A minibinder against a Streptomycetaceae acyl carrier protein

The surface that the binder covered on this acyl carrier protein from Streptomycetaceae was a helix with exposed hydrophobic side chains, followed by a loop and another helical stretch. Acidic residues were scattered along it.

Target sequence: MNSEESILELLQRALVGKFQNPPESVGADAAMTDLLIDSLMIVEMAITIHDDFAVTVGDDELRRGTLGELAARINERKEAP

Starting minibinder, 85 residues: SSARAELVAGLREVLREIEAAAGDEEKLRSAASSARTFLEVVDMVDEERLRAIAPFMRRQFEEEADSPNGAELIERAKRELERLQ

This is the structural model for those sequences.
Amino acid sequence: MNSEESILELLQRALVGKFQNPPESVGADAAMTDLLIDSLMIVEMAITIHDDFAVTVGDDELRRGTLGELAARINERKEAP
Amino acid sequence: SSARAELVAGLREVLREIEAAAGDEEKLRSAASSARTFLEVVDMVDEERLRAIAPFMRRQFEEEADSPNGAELIERAKRELERLQ
């Protein structure tokens, strides 16, 4: 299933299912600081991203910006050679 | 103190040193942000969970290894994290 869900949709599923964020709160414009509110959530999200997409994201990337911006950066890194 | 406390004491010490070193050096800012996060996580999880997270922590520092003033601290952090594995 390589093209049926976007990176954004996969992040949203993880936030709702694993991290218990309300489904209505995980829009693309949601601020990451509102979604990952403690350091353990930050680490577990980074691990999830690495496990699912083979992409490394920095601590600061999970603490700033929006969910949509994070998804775009992951997509760029996943497609880099 | 317990064996667990001694095991994590070295890790805490080096993480605090990395965080402190970034006060004047922007090149260490990313590593210091990670170190602060890891210091908090060390207080939030038990030993089994910490061992499961340690490979990720080590990998984050491998990505930060290009700082000339931080290289020794980064290598010490990696050694402490290897002790958890």
């Amino acid at each position: 299933m390589n093209s049926e869900e976007s990176i954004l949709e996969l992040l949203q599923r993880a936030l709702v299912g694993k991290f218990q964020n309300p489904p209505e709160s995980v829009g693309a414009d949601a601020a990451m600081t509102d979604l990952l509110i403690d350091s353990l959530m930050i680490v577990e999200m980074a691990i999830t991203i690495h496990d699912d997409f083979a992409v490394t994201v920095g601590d600061d990337e999970l603490r700033r910006g929006t969910l949509g911006e994070l998804a775009a950066r992951i997509n760029e890194r996943k497609e880099a050679p | 103190s317990s064996a667990r406390a001694e095991l994590v004491a070295g890790l805490r010490e080096v993480l605090r040193e990395i965080e402190a070193a970034a006060g004047d050096e922007e090149k260490l800012r990313s590593a210091a942000s990670s170190a602060r996060t890891f210091l908090e996580v060390v207080d939030m999880v038990d030993e089994e969970r910490l061992r499961a997270i340690a490979p990720f922590m080590r990998r984050q520092f491998e990505e930060e290894a290009d700082s000339p003033n931080g290289a020794e601290l980064i290598e010490r952090a990696k050694r402490e994290l290897e002790r958890l594995q």

The binder's second helix lay against target S39, L40 and V43 and reached D59 and R63, while its third ran from target V43 past H50 to T56 and V57. All structures and binding outcomes here were computed, and none was measured. Each mutant was made from, and compared with, the best design so far, called the parent.

1. We began with two binder substitutions, V to I at position 41 and R to L at position 49. V41 had rested against target S39, L40 and V43, and R49 had formed a salt bridge with target E44. The mutant was predicted to bind worse. L49 found no lasting partner, I41 lost target L40, and binder F38 lost target V43. The missing charge pair probably mattered, though either substitution could have contributed.

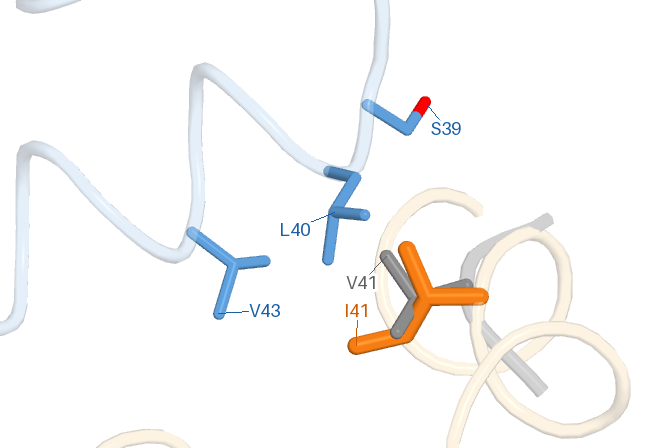
V to I at position 41, with the old side chain gray, the new one orange, and target S39, L40 and V43 blue. Each close-up shows one of several predicted models, with close polar atoms joined by dashes; the text counts only contacts that most of the models share.

2. Next came R to W at position 29 and E to D at position 40, both in the second helix. R29 had no steady partner, whereas E40 touched and hydrogen-bonded to target S39. Predicted binding was far worse, and the complex could not be modelled reliably. Aspartate may have been too short to reach S39, but the bulky tryptophan could not be excluded.

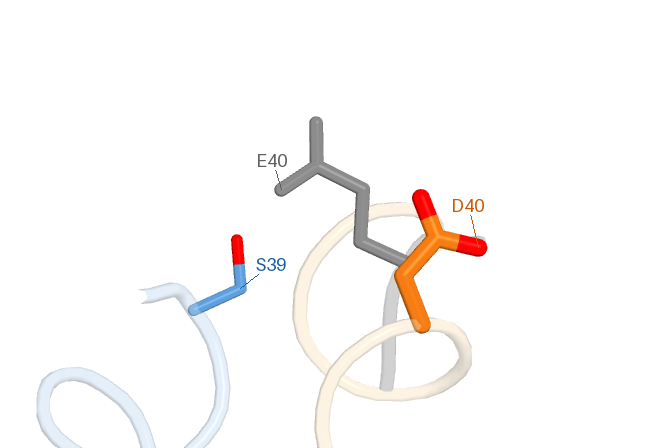
E to D at position 40, laid onto the parent's pose beside target S39.

3. This mutant combined S to H at position 34 with F to I at position 56. S34 had grazed target D59, and F56, in the third helix, had covered target V43, A46 and I47. It was predicted to bind far worse, with no dependable placement on the target. Losing a broad ring from that hydrophobic patch was a plausible cause, though inseparable from the histidine's effect.

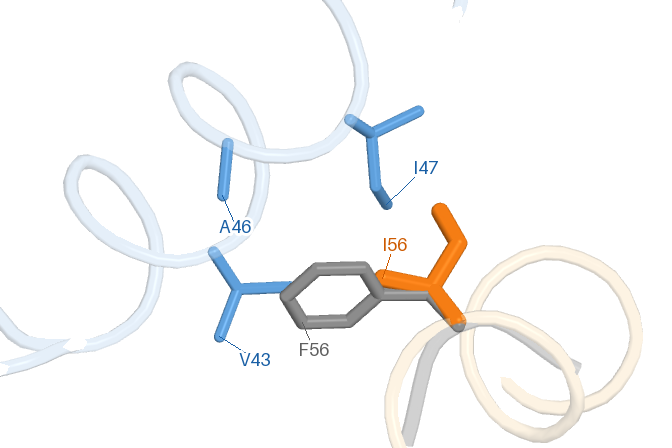
F to I at position 56, overlaid on the parent's pose with target V43, A46 and I47.

4. R to K at position 49 changed only the third-helix partner of target E44. The result was a prediction of far worse binding, without a trustworthy bound structure. Since lysine kept the positive charge, the site seemed to depend on arginine's longer reach or its flat, hydrogen-bonding guanidinium group.

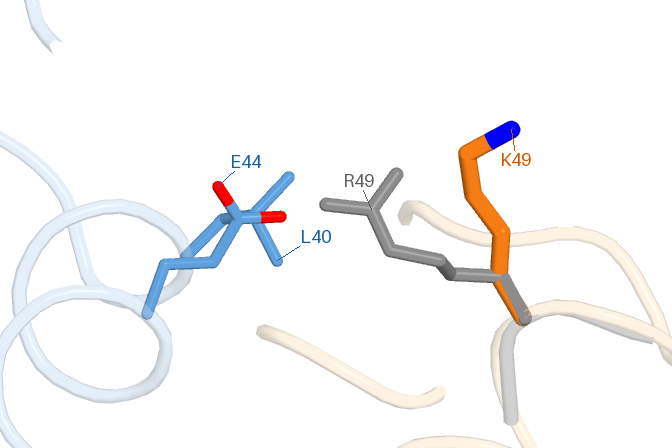
R to K at position 49, laid onto the parent's pose near target L40 and E44.

5. R to N at position 59 replaced a third-helix side chain that leaned on target H50. This mutant was predicted to bind about as well as the parent, which was retained. The shorter asparagine made no steady contact, suggesting that this touch on H50 contributed little.

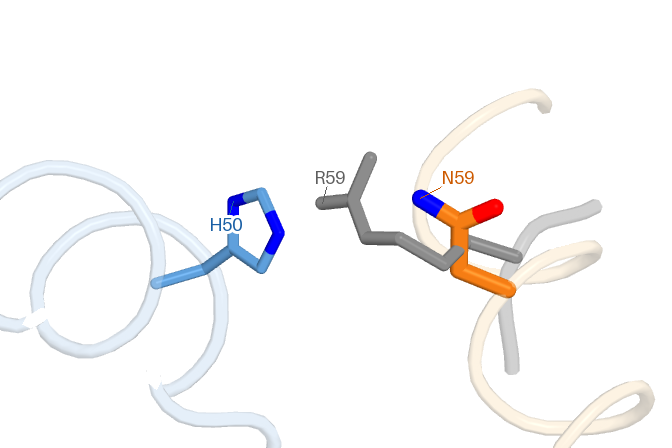
R to N at position 59, with target H50.

6. R to Y at position 49 put an aromatic ring where arginine had paired with target E44. Binding was predicted to be far worse, and no reliable arrangement emerged. Tyrosine offered bulk and a hydroxyl, which apparently could not stand in for arginine's salt bridge.

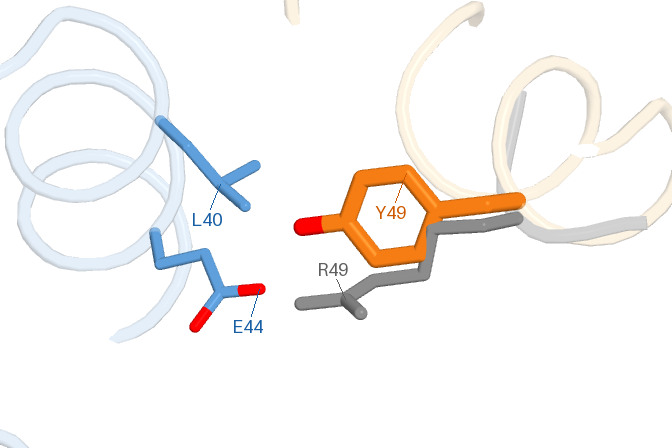
R to Y at position 49, overlaid on the parent's pose with target L40 and E44.

7. F to Q at position 56 exchanged the ring over target V43, A46 and I47 for a flexible amide. The mutant was predicted to bind far worse, and its position on the target was uncertain. Glutamine was probably a poor cover for those nonpolar side chains.

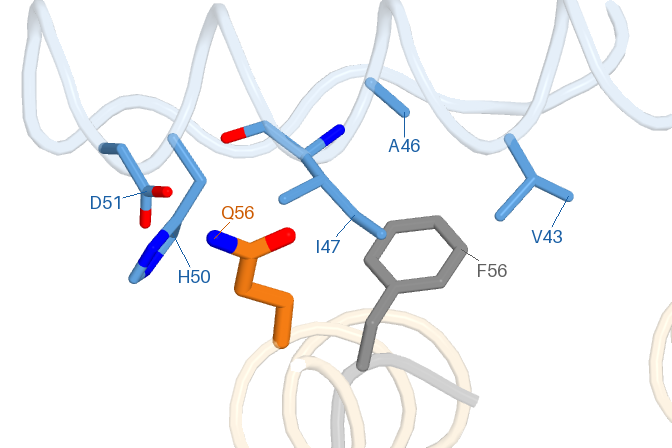
F to Q at position 56, laid onto the parent's pose with target V43, A46, I47, H50 and D51.

8. M to K at position 44 came with R to N at position 49. M44 had lain against target D38 and L40, while R49 paired with target E44. Together they gave far worse predicted binding and no credible model of the complex. Asparagine could not form the salt bridge, and lysine may have suited L40 poorly, but their shares were unknown.

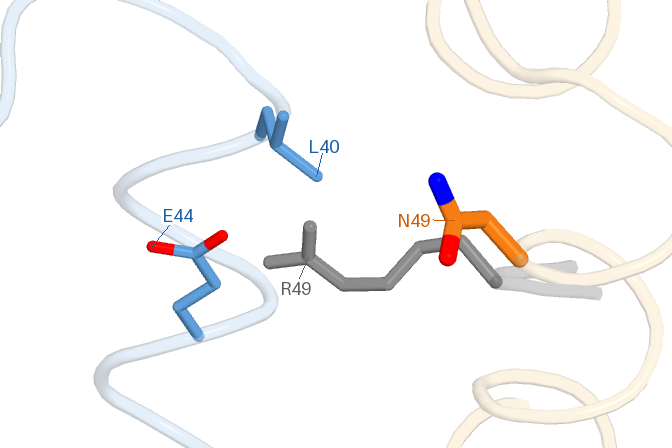
R to N at position 49, with target L40 and E44.

9. I to H at position 53 altered a third-helix residue seated on target V43. The prediction was for worse binding. Histidine kept V43, reached target I47 and hydrogen-bonded to target E44, while binder F38 lost V43. The added contacts perhaps failed to repay the cost of burying a polar ring.

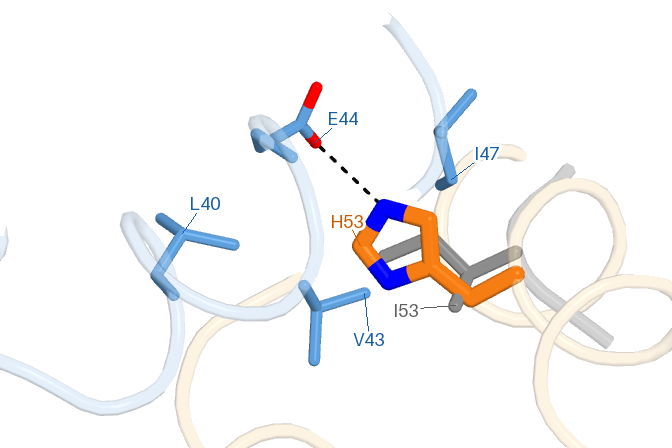
I to H at position 53, with target L40, V43, E44 and I47.

10. We then had F to Y at position 56 and E to Y at position 64. F56 had covered target V43, A46 and I47, and E64 had no steady contact. This mutant was predicted to bind far better and became the parent. Y56 lay against target I47, H50 and D51, hydrogen-bonding to D51, while Y64 only brushed target G58, D59 and D60. Among other shifts, binder S30 gained a hydrogen bond to D60, T37 settled against D59, and F38 lost V43. A ring with a hydroxyl plausibly suited the hydrophobic patch's acidic edge, although neither substitution was tried alone.

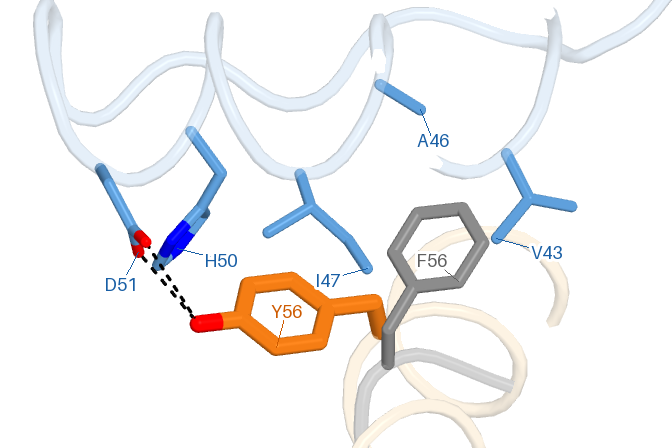
F to Y at position 56, with target V43, A46, I47, H50 and D51.

11. Y to R at position 64 placed a positive charge where tyrosine had brushed target G58, D59 and D60. It was predicted to bind worse than the new parent. Arginine merely grazed G58, forming no salt bridge. Binder S34 gained hydrogen bonding to D59, but Y56 lost target H50 and its hydrogen bond to D51, so Y64 may have helped indirectly by seating the third helix.

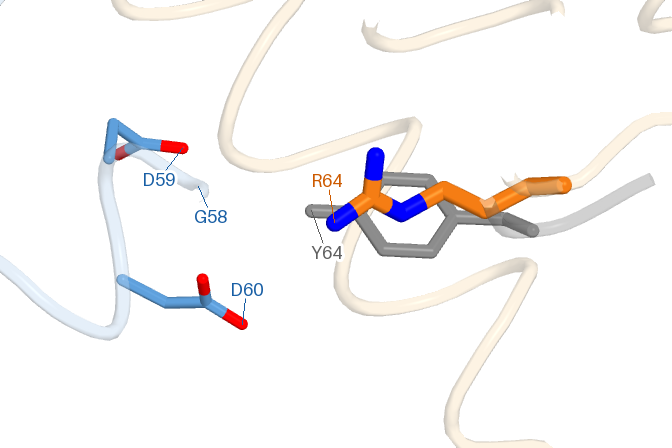
Y to R at position 64, with target G58, D59 and D60.

12. I to A at position 53 shortened the side chain resting on target V43. Far worse binding was predicted. Alanine scarcely reached target V43 and I47, and binder Y56 shifted from target H50 toward V43 and A46. Taken with the histidine mutant, this suggested that position 53 needed nonpolar bulk.

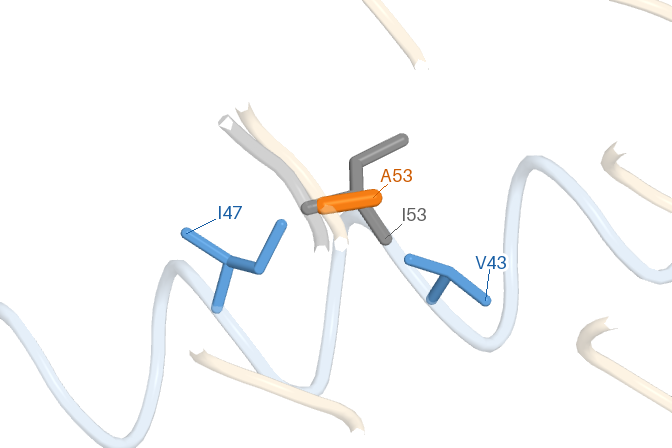
I to A at position 53, with target V43 and I47.

13. M to K at position 57 changed a third-helix residue that had only skimmed target V43. The mutant was predicted to bind better, and it became the parent, carrying both tyrosines forward. K57 formed a salt bridge with target D59, and binder Q60 gained a hydrogen bond to that aspartate as S33 let go of it. The gain likely came from turning an underused position into a charge partner.

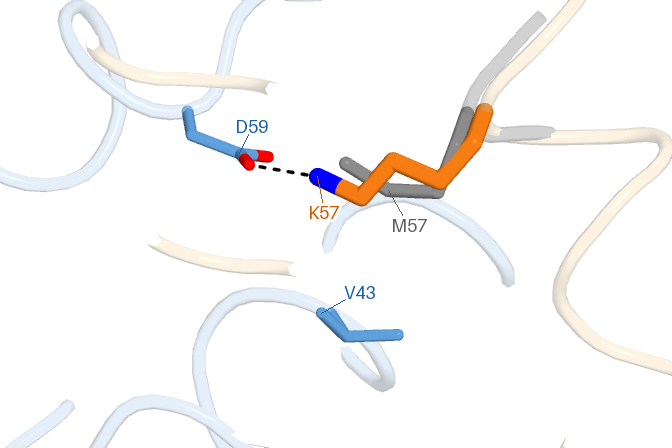
M to K at position 57, with target V43 and D59.

14. S to D at position 34 put an acid where serine had lightly touched target D59. Predicted binding was essentially unchanged, so the parent stayed. D34 pressed against D59 and hydrogen-bonded to its backbone, but sat near the negative charges of target D59 and D60. Attraction and repulsion may have cancelled.

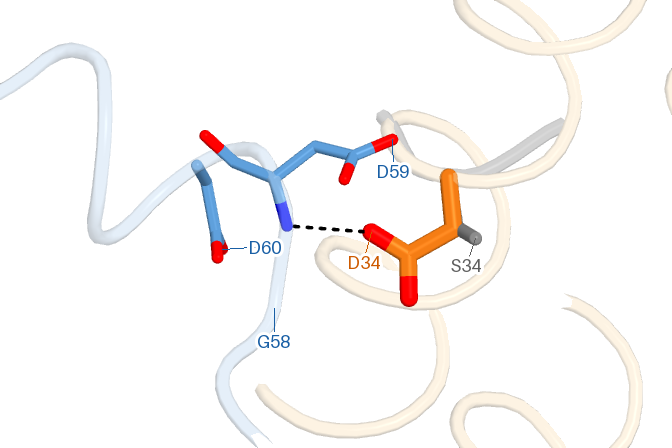
S to D at position 34, with target G58, D59 and D60.

15. T to H at position 37 was paired with Y to V at position 56. T37 had nestled among target S39, I42 and D59 and hydrogen-bonded to R63, while Y56 engaged target I47, H50 and D51. This mutant was predicted to bind far worse. H37 hydrogen-bonded to D59 instead of R63, V56 touched target A46, I47 and H50 but missed D51, and binder V45 lost target L40. Losing the ring fitted the earlier results at position 56, though histidine might also have hurt.

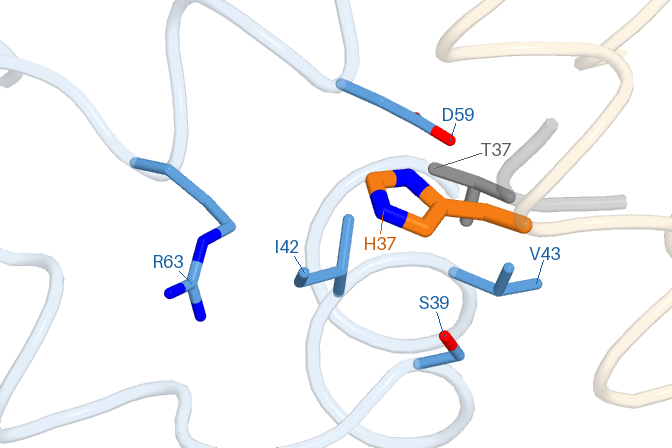
T to H at position 37, with target S39, I42, V43, D59 and R63.

16. D to N at position 66, in a loop, came with A to P at position 71, in the fourth helix. Neither old residue had a steady target contact. Binding was predicted to be worse. The new residues had none either, so contacts did not explain it; proline may have disturbed the binder's own helix.

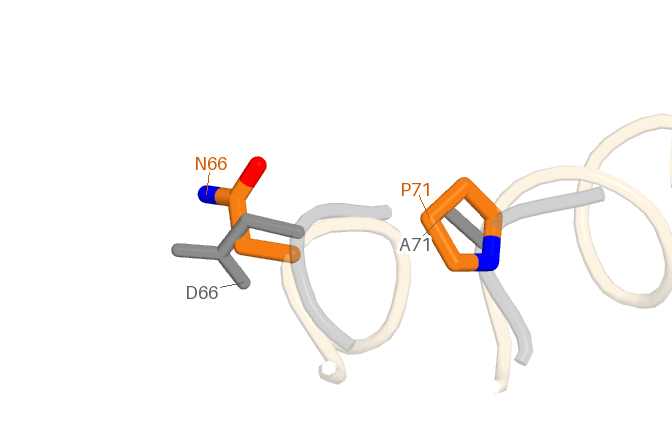
D to N at position 66 and A to P at position 71, with no target residue near enough to draw.

The best design overall was mutant 13, carrying F to Y at position 56, M to K at position 57 and E to Y at position 64. It was predicted to bind far better than the start, with a confidently modelled interface.

Final sequence: SSARAELVAGLREVLREIEAAAGDEEKLRSAASSARTFLEVVDMVDEERLRAIAPYKRRQFEEYADSPNGAELIERAKRELERLQ

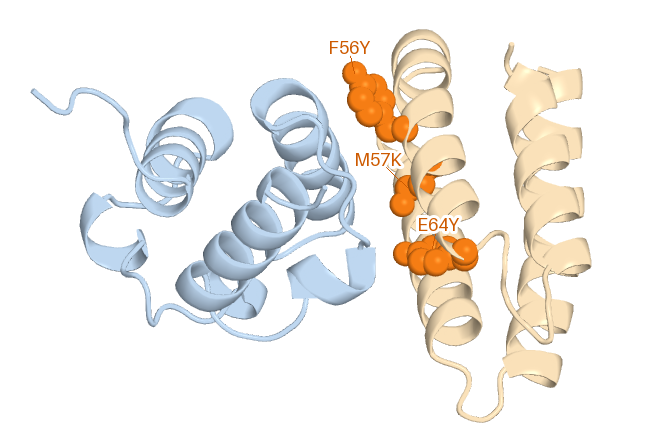
The whole final complex, with the target pale blue, the binder pale orange, and side chains that differ from the start as orange spheres.

So what did this target want? The predictions favored a hydrophobic center bordered by partners for its acids. Binder V41, M44, V45 and I53 covered target L40 and V43, with a bulky nonpolar side chain preferred at 53. Around them, the predictions favored arginine at 49 for target E44, lysine at 57 for target D59, and an aromatic ring at 56, best as a tyrosine reaching target D51 with another tyrosine at 64. Binder T37 and E40 supplied hydrogen bonds to target R63 and S39, though neither was tested alone. The changes to avoid, by these predictions, were replacing R49, even with lysine, removing the ring at 56, making position 53 small or polar, and possibly putting proline into a helix.